Side-chain swaps in a minibinder against a DUF1330 protein

The starting design is a 67-residue helical minibinder that lays its second helix against the target, a DUF1330 domain-containing protein from Pseudomonadota. All structures and binding changes here are computed by a model that judges predicted interfaces, and none is measured.

Target sequence: MAGYWIVKAGPVRDTEAQKAYGELFRRVADRYGAEVIAGRGRVDTREGPESPRHFIVRFDSFETAQAAYDDPDYQAALPIAARMSDRELSIVEGN

Starting binder: SRKEGLKEIEELKKEIVDLEKKQKFYAEEAARTGSAKARNELFYKDQAKDIAEDKVRKITEALKAAQ

At one end of the site, binder N40 hydrogen bonds to the backbone of target A34 and V36, while binder A36 and R39 meet target E35. In the middle, binder F43 rests on target V36, G39, R40 and F55, and binder Y44 on target F25 and R26. Binder E41 and K45 also lie near R26, and binder D46 and D50 meet target R40. At the far end, binder I51 covers target Q18 and K19, and binder K55 pairs with target E16. Every swap is in the binder, and each variant is built on and compared with the current lead, initially this design.

The first variant combines N40E and I51N, and its predicted affinity is far lower. The model cannot place it reliably, so there are no new contacts to read. Glutamate lacks the amide hydrogens that asparagine can offer the target backbone, and asparagine at 51 offers less nonpolar surface than isoleucine, so either swap could be responsible.

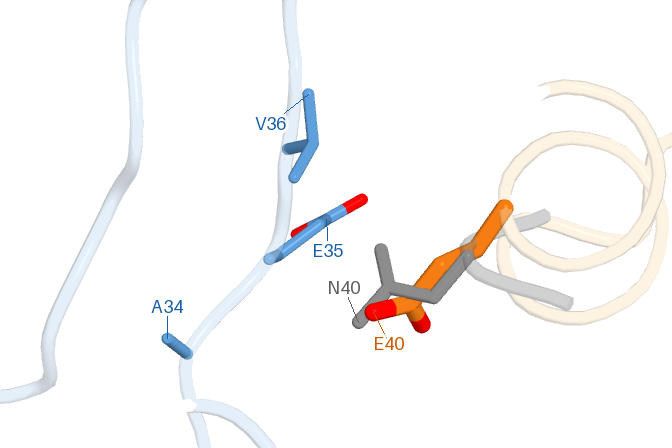
N40E beside target A34, E35 and V36, with the old side chain gray, the new one orange and target residues blue. The close-ups each come from a single predicted structure, whose polar contacts are dashed; only those that persist from model to model count as bonds in the text.

K14A with E41Q is predicted to be harmless, but brings no gain and is not kept. Binder position 14, on the first helix, makes no lasting contact with either side chain. Glutamine at 41 gives up the salt bridge to target R26, which suggests that this pairing contributes little.

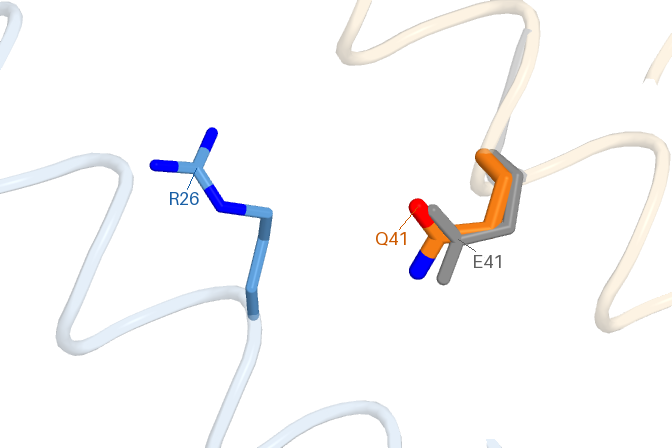
E41Q next to target R26.

With N40D and D46S, predicted affinity decreases sharply. In the current lead these positions meet the target's A34 and V36 backbone and its R40, respectively, but the variant has no dependable pose. Aspartate is nearly the shape of asparagine, yet its charged side chain cannot donate a hydrogen bond. That is a plausible cause, though the swaps are not separated here.

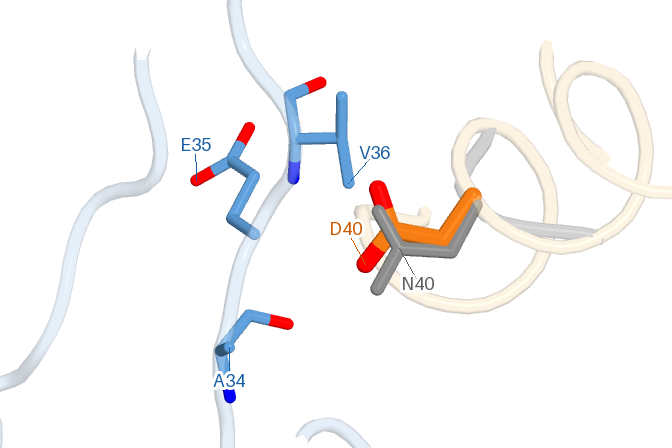
N40D near target A34, E35 and V36, with the variant overlaid on the earlier design's pose.

Q47E, on its own, comes out ahead in the prediction. The glutamine only grazes target Q18 and R40, whereas the glutamate hydrogen bonds to Q18, lies against R40 and forms a salt bridge with it. The side chains are almost the same size, so the gain probably comes from putting a negative charge within reach of the arginine. This variant becomes the current lead.

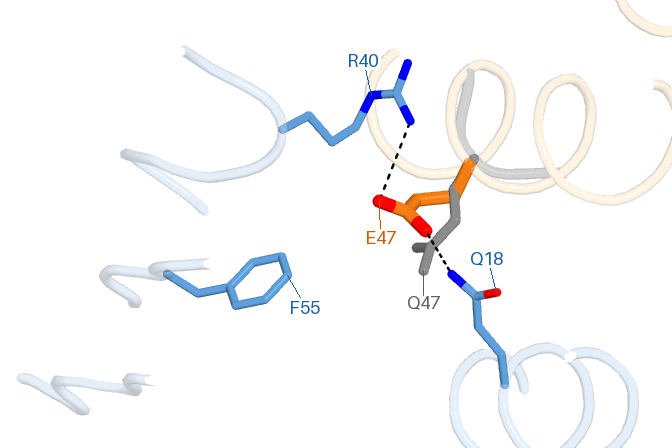
Q47E among target Q18, R40 and F55.

Pairing N40D with Y44K is strongly disfavored by the calculation. No trustworthy placement emerges. Besides losing the amide at 40, the binder trades the ring that covers target F25 and R26 for a flexible lysine, whose charge could repel that arginine.

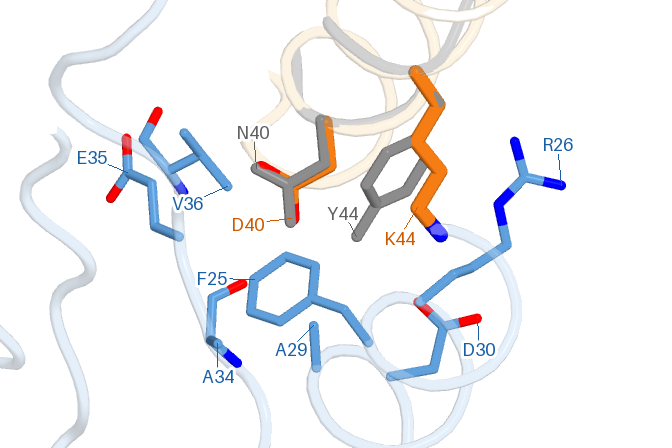
N40D and Y44K overlaid on the earlier design's pose, near target F25, R26, A34 and V36.

Predicted affinity is lower for F43Y plus K58Y. Tyrosine at 43 touches the same target residues as phenylalanine (V36, G39, R40 and F55), and position 58 loses only a glancing contact with target T15. The contacts do not really explain the drop, although burying a hydroxyl without a partner could be costly.

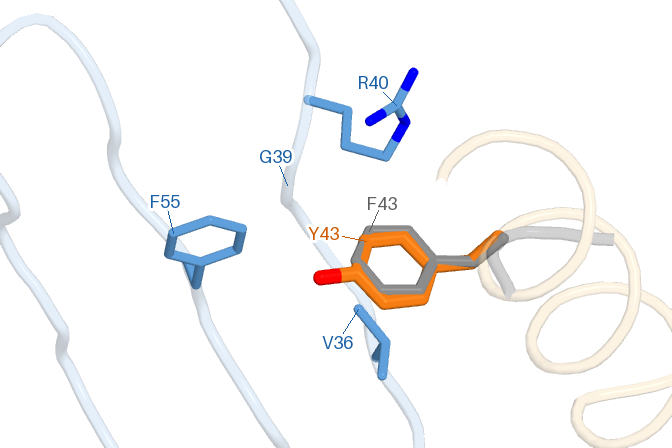
F43Y against target V36, G39, R40 and F55.

Y44A together with K55R comes out far behind in the prediction. Alanine loses the tyrosine's contact with target F25 and scarcely reaches R26, while arginine at 55 does not keep the lysine's salt bridge to target E16. Removing a broad aromatic surface looks like the larger loss, but both may contribute.

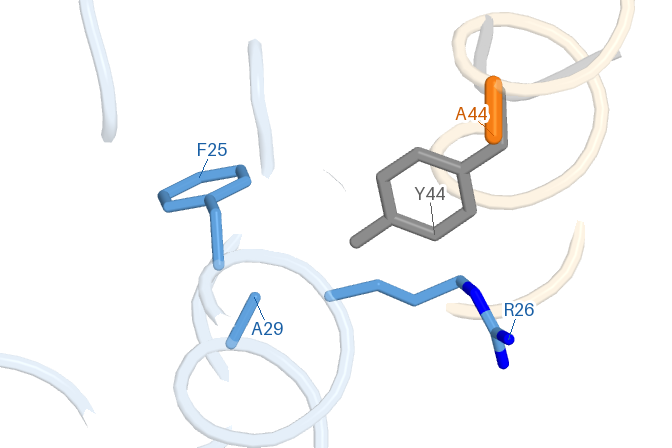
Y44A beside target F25, R26 and A29.

The single swap R39I leaves predicted affinity about the same. A salt bridge to target E35 gives way to simple packing against that residue. Either the charge pair is worth little, as is common near solvent, or the packing compensates. The current lead keeps its arginine.

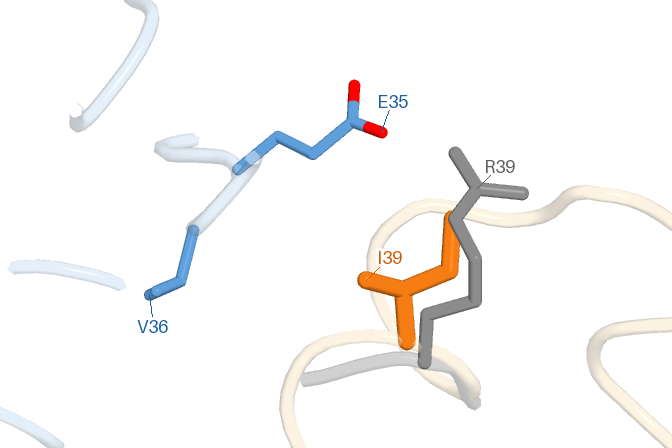
R39I next to target E35 and V36.

N40I with E41Q is predicted to be very harmful. Isoleucine touches target V36, but its side chain cannot hydrogen bond to the backbone there, and binder F43 loses contact with target G39. Position 41 sheds both its bridge to target R26 and an unfavorable approach to target D30. Since E41Q was tolerated earlier, N40I is the likelier cause.

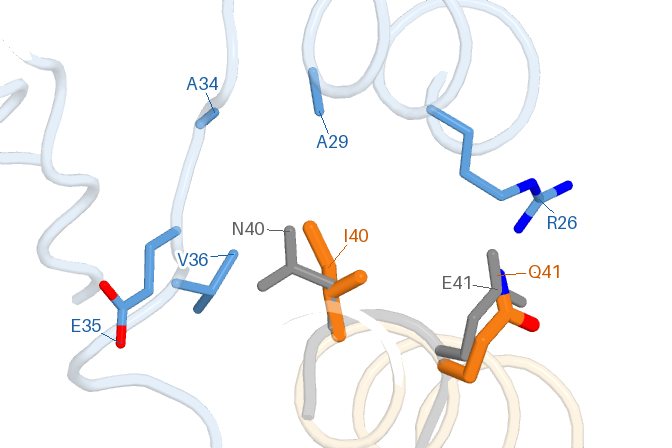
N40I and E41Q with target R26, A34, E35 and V36.

Predicted affinity increases with S1G and D46S, and both pass into the current lead. The binder's first residue has no stable contact either way, and serine at 46 rests against target R40 as aspartate did, so the contacts leave the gain unexplained. The result does suggest that N40D was the problem in the earlier pairing with D46S.

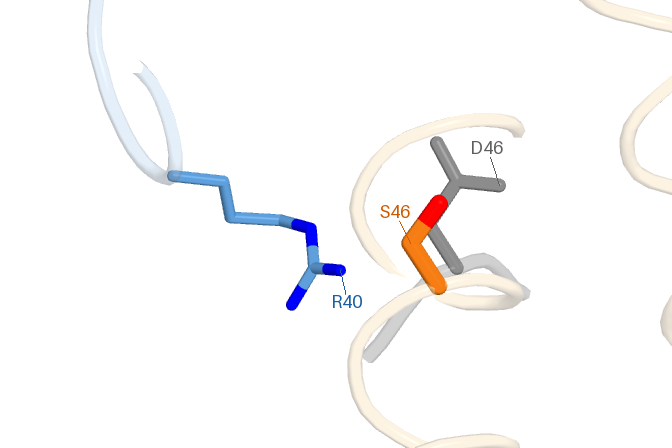
D46S beside target R40.

For N40R combined with K58Y, predicted affinity is much lower. The model finds no convincing bound arrangement. Binder K58 only brushes target T15 in the current lead, so suspicion falls mainly on position 40, where a long arginine would struggle to reproduce asparagine's close fit to the target backbone.

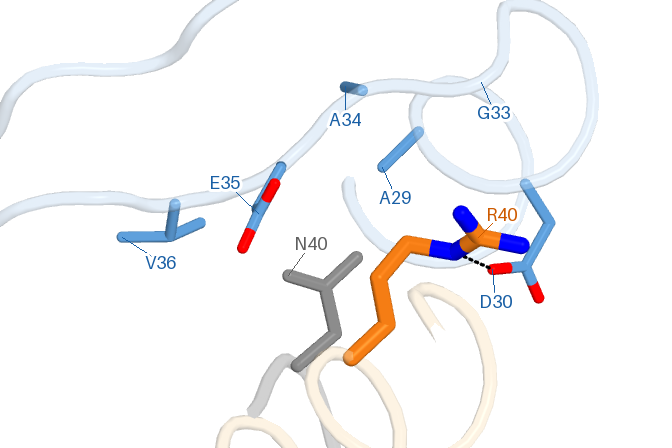
N40R among target A29, D30, G33, A34, E35 and V36.

The calculation heavily disfavors Q23M with I51N. Binder position 23 stays out of the interface. Asparagine at 51 gains a hydrogen bond to target Q18 but gives up isoleucine's packing on Q18 and K19, and binder D54 loses the hydrogen bond and packing it has with target T15 in the current lead. Long polar residues have hydrocarbon stems, and these seem to prefer a nonpolar neighbor.

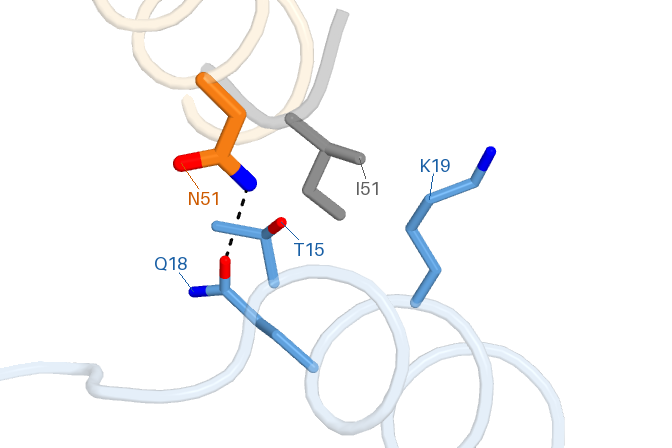
I51N near target T15, Q18 and K19.

N40H and E47K together make predicted affinity decrease steeply. Without a reliable pose, only the old contacts offer clues. Histidine puts a ring where a small amide meets the target backbone, and lysine reverses the charge that pairs with target R40. Either could disrupt the site.

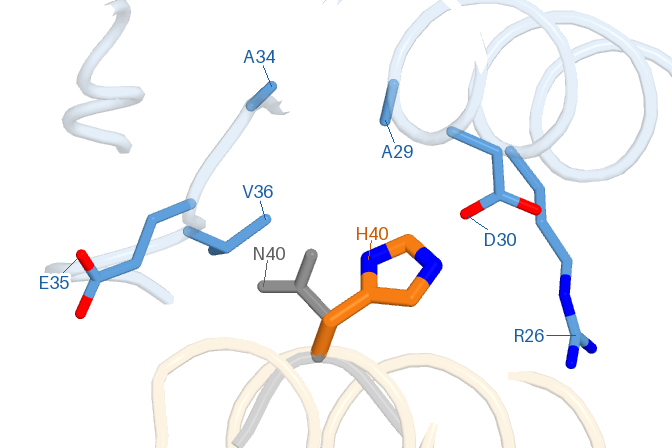
N40H superposed on the earlier design's pose, with target A34, E35 and V36 among the residues drawn.

Next is D50M with D54E, which lands well behind the current lead in the prediction. Methionine still touches target R40 but cannot form the aspartate's salt bridge. Glutamate at 54 keeps its charge and its contact with target T15, yet loses the hydrogen bond, perhaps because it is one carbon longer. Mere contact appears a poor substitute for these polar interactions.

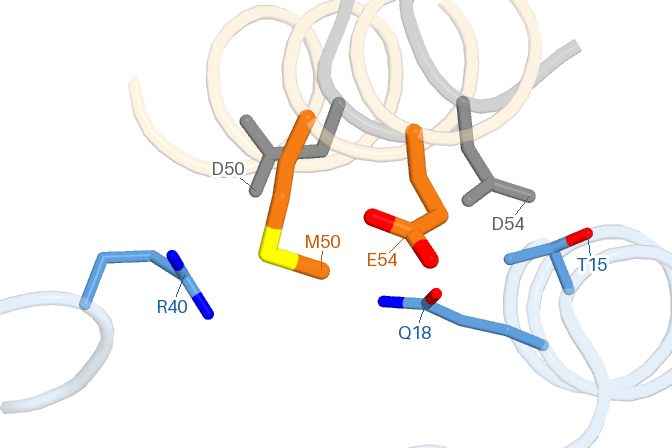
D54E and D50M with target T15, Q18 and R40.

A48D with K55R is favored by the calculation, and both are carried forward. Alanine at 48 has no regular partner, whereas aspartate forms a salt bridge with target R26, which gives up its bridge to binder E41. Position 55 now only skims target E16, whether lysine or arginine. A better placed acid for R26 is a reasonable reading, though A48D is not tested alone.

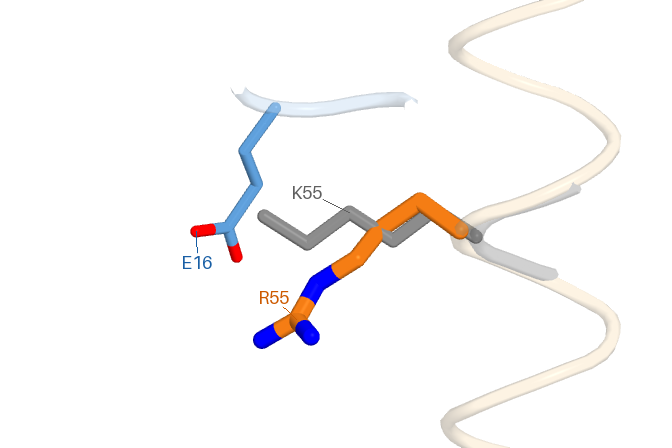
K55R next to target E16.

Combining N40H with E47L is predicted to be severely harmful. Histidine leans on target E35 in place of the backbone hydrogen bonds. Leucine stays against target R40 but loses the salt bridge, along with the hydrogen bond to target Q18. Binder A36 also leaves E35 and binder D54 loses its bond to target T15, suggesting a disturbance at both ends of the site.

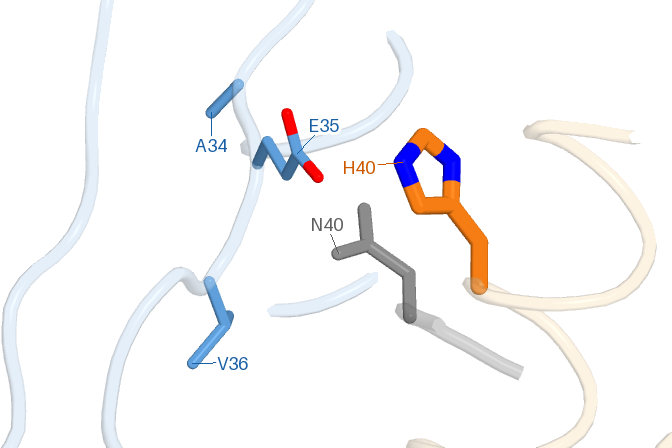
N40H beside target A34, E35 and V36.

Y44F plus K58R comes out roughly level in the prediction and is not adopted. Phenylalanine keeps the packing on target F25 and R26 without the tyrosine's backbone hydrogen bond to R26, and the new arginine pairs with target E16. Target R26 also switches from binder D48 back to E41. The ring seems to matter more than the hydroxyl, unless the new salt bridge masks a loss.

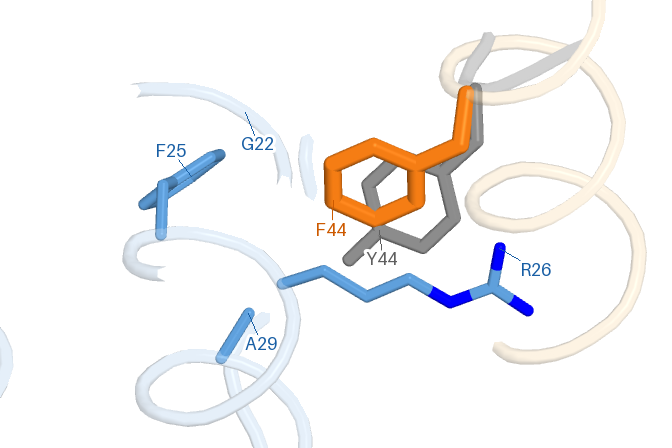
Y44F among target G22, F25, R26 and A29.

With S46E and E47S, predicted affinity is lower. Glutamate at 46 keeps contact with target R40 and adds a backbone hydrogen bond to it, but serine at 47 hardly reaches target Q18 or R40. Moving the acid by one residue turns it about 100 degrees around the helix, and from there it apparently cannot replace the lost salt bridge.

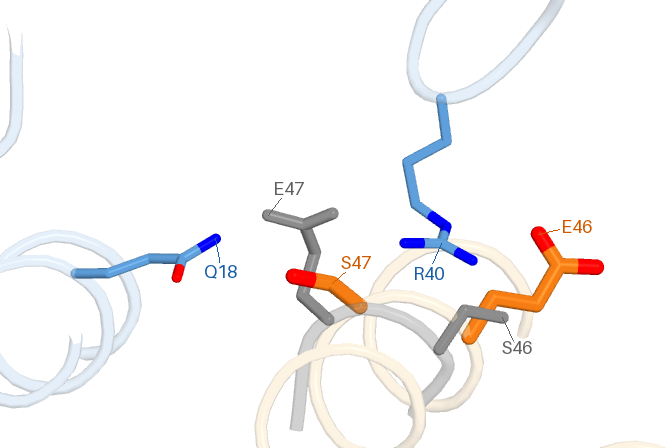
E47S and S46E near target Q18 and R40.

I51R alone causes a large decrease in predicted affinity. Arginine lies against target T15 and K19 instead of Q18 and K19. Its neighbors suffer too: binder E47 loses its hydrogen bond to Q18 and its salt bridge to target R40, and binder D54 its bond to T15. A compact hydrophobic residue here probably helps seat the surrounding polar contacts.

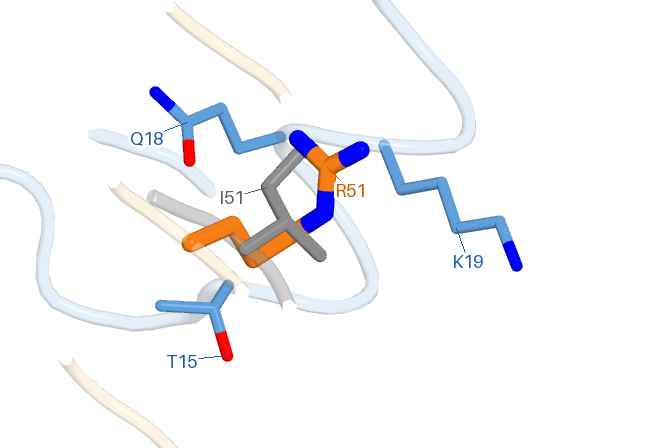
I51R with target T15, Q18 and K19.

The best design overall carries S1G, D46S, Q47E, A48D and K55R. Its predicted affinity is far higher than that of the starting design, and its interface is modelled with confidence.

Final binder: GRKEGLKEIEELKKEIVDLEKKQKFYAEEAARTGSAKARNELFYKSEDKDIAEDRVRKITEALKAAQ

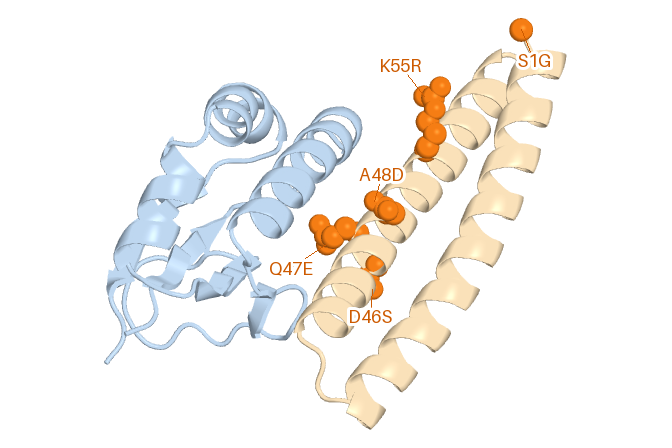
The whole final complex, with the target pale blue, the binder pale orange and side chains that differ from the start as orange spheres.

For this target, the predictions favor a helix with asparagine at 40 to hydrogen bond to the backbone of target A34 and V36. Every variant replacing it falls far behind, although each also carries a second swap. For packing, they favor phenylalanine at binder 43, an aromatic ring at 44 over target F25 and R26, and isoleucine at 51 against target Q18 and K19.

Around that core they favor precisely placed acids: binder E47 and D50 for target R40, binder D48 for target R26, and binder D54 for target T15. The evidence is cleanest for E47, the only one isolated by a single swap. Serine suits binder position 46, and positions 39 and 41 appear more forgiving. The changes to avoid, going by the model, are replacing the amide at 40, removing the ring at 44, putting a polar or charged residue at 51, and giving up the negative charges at 47 and 50.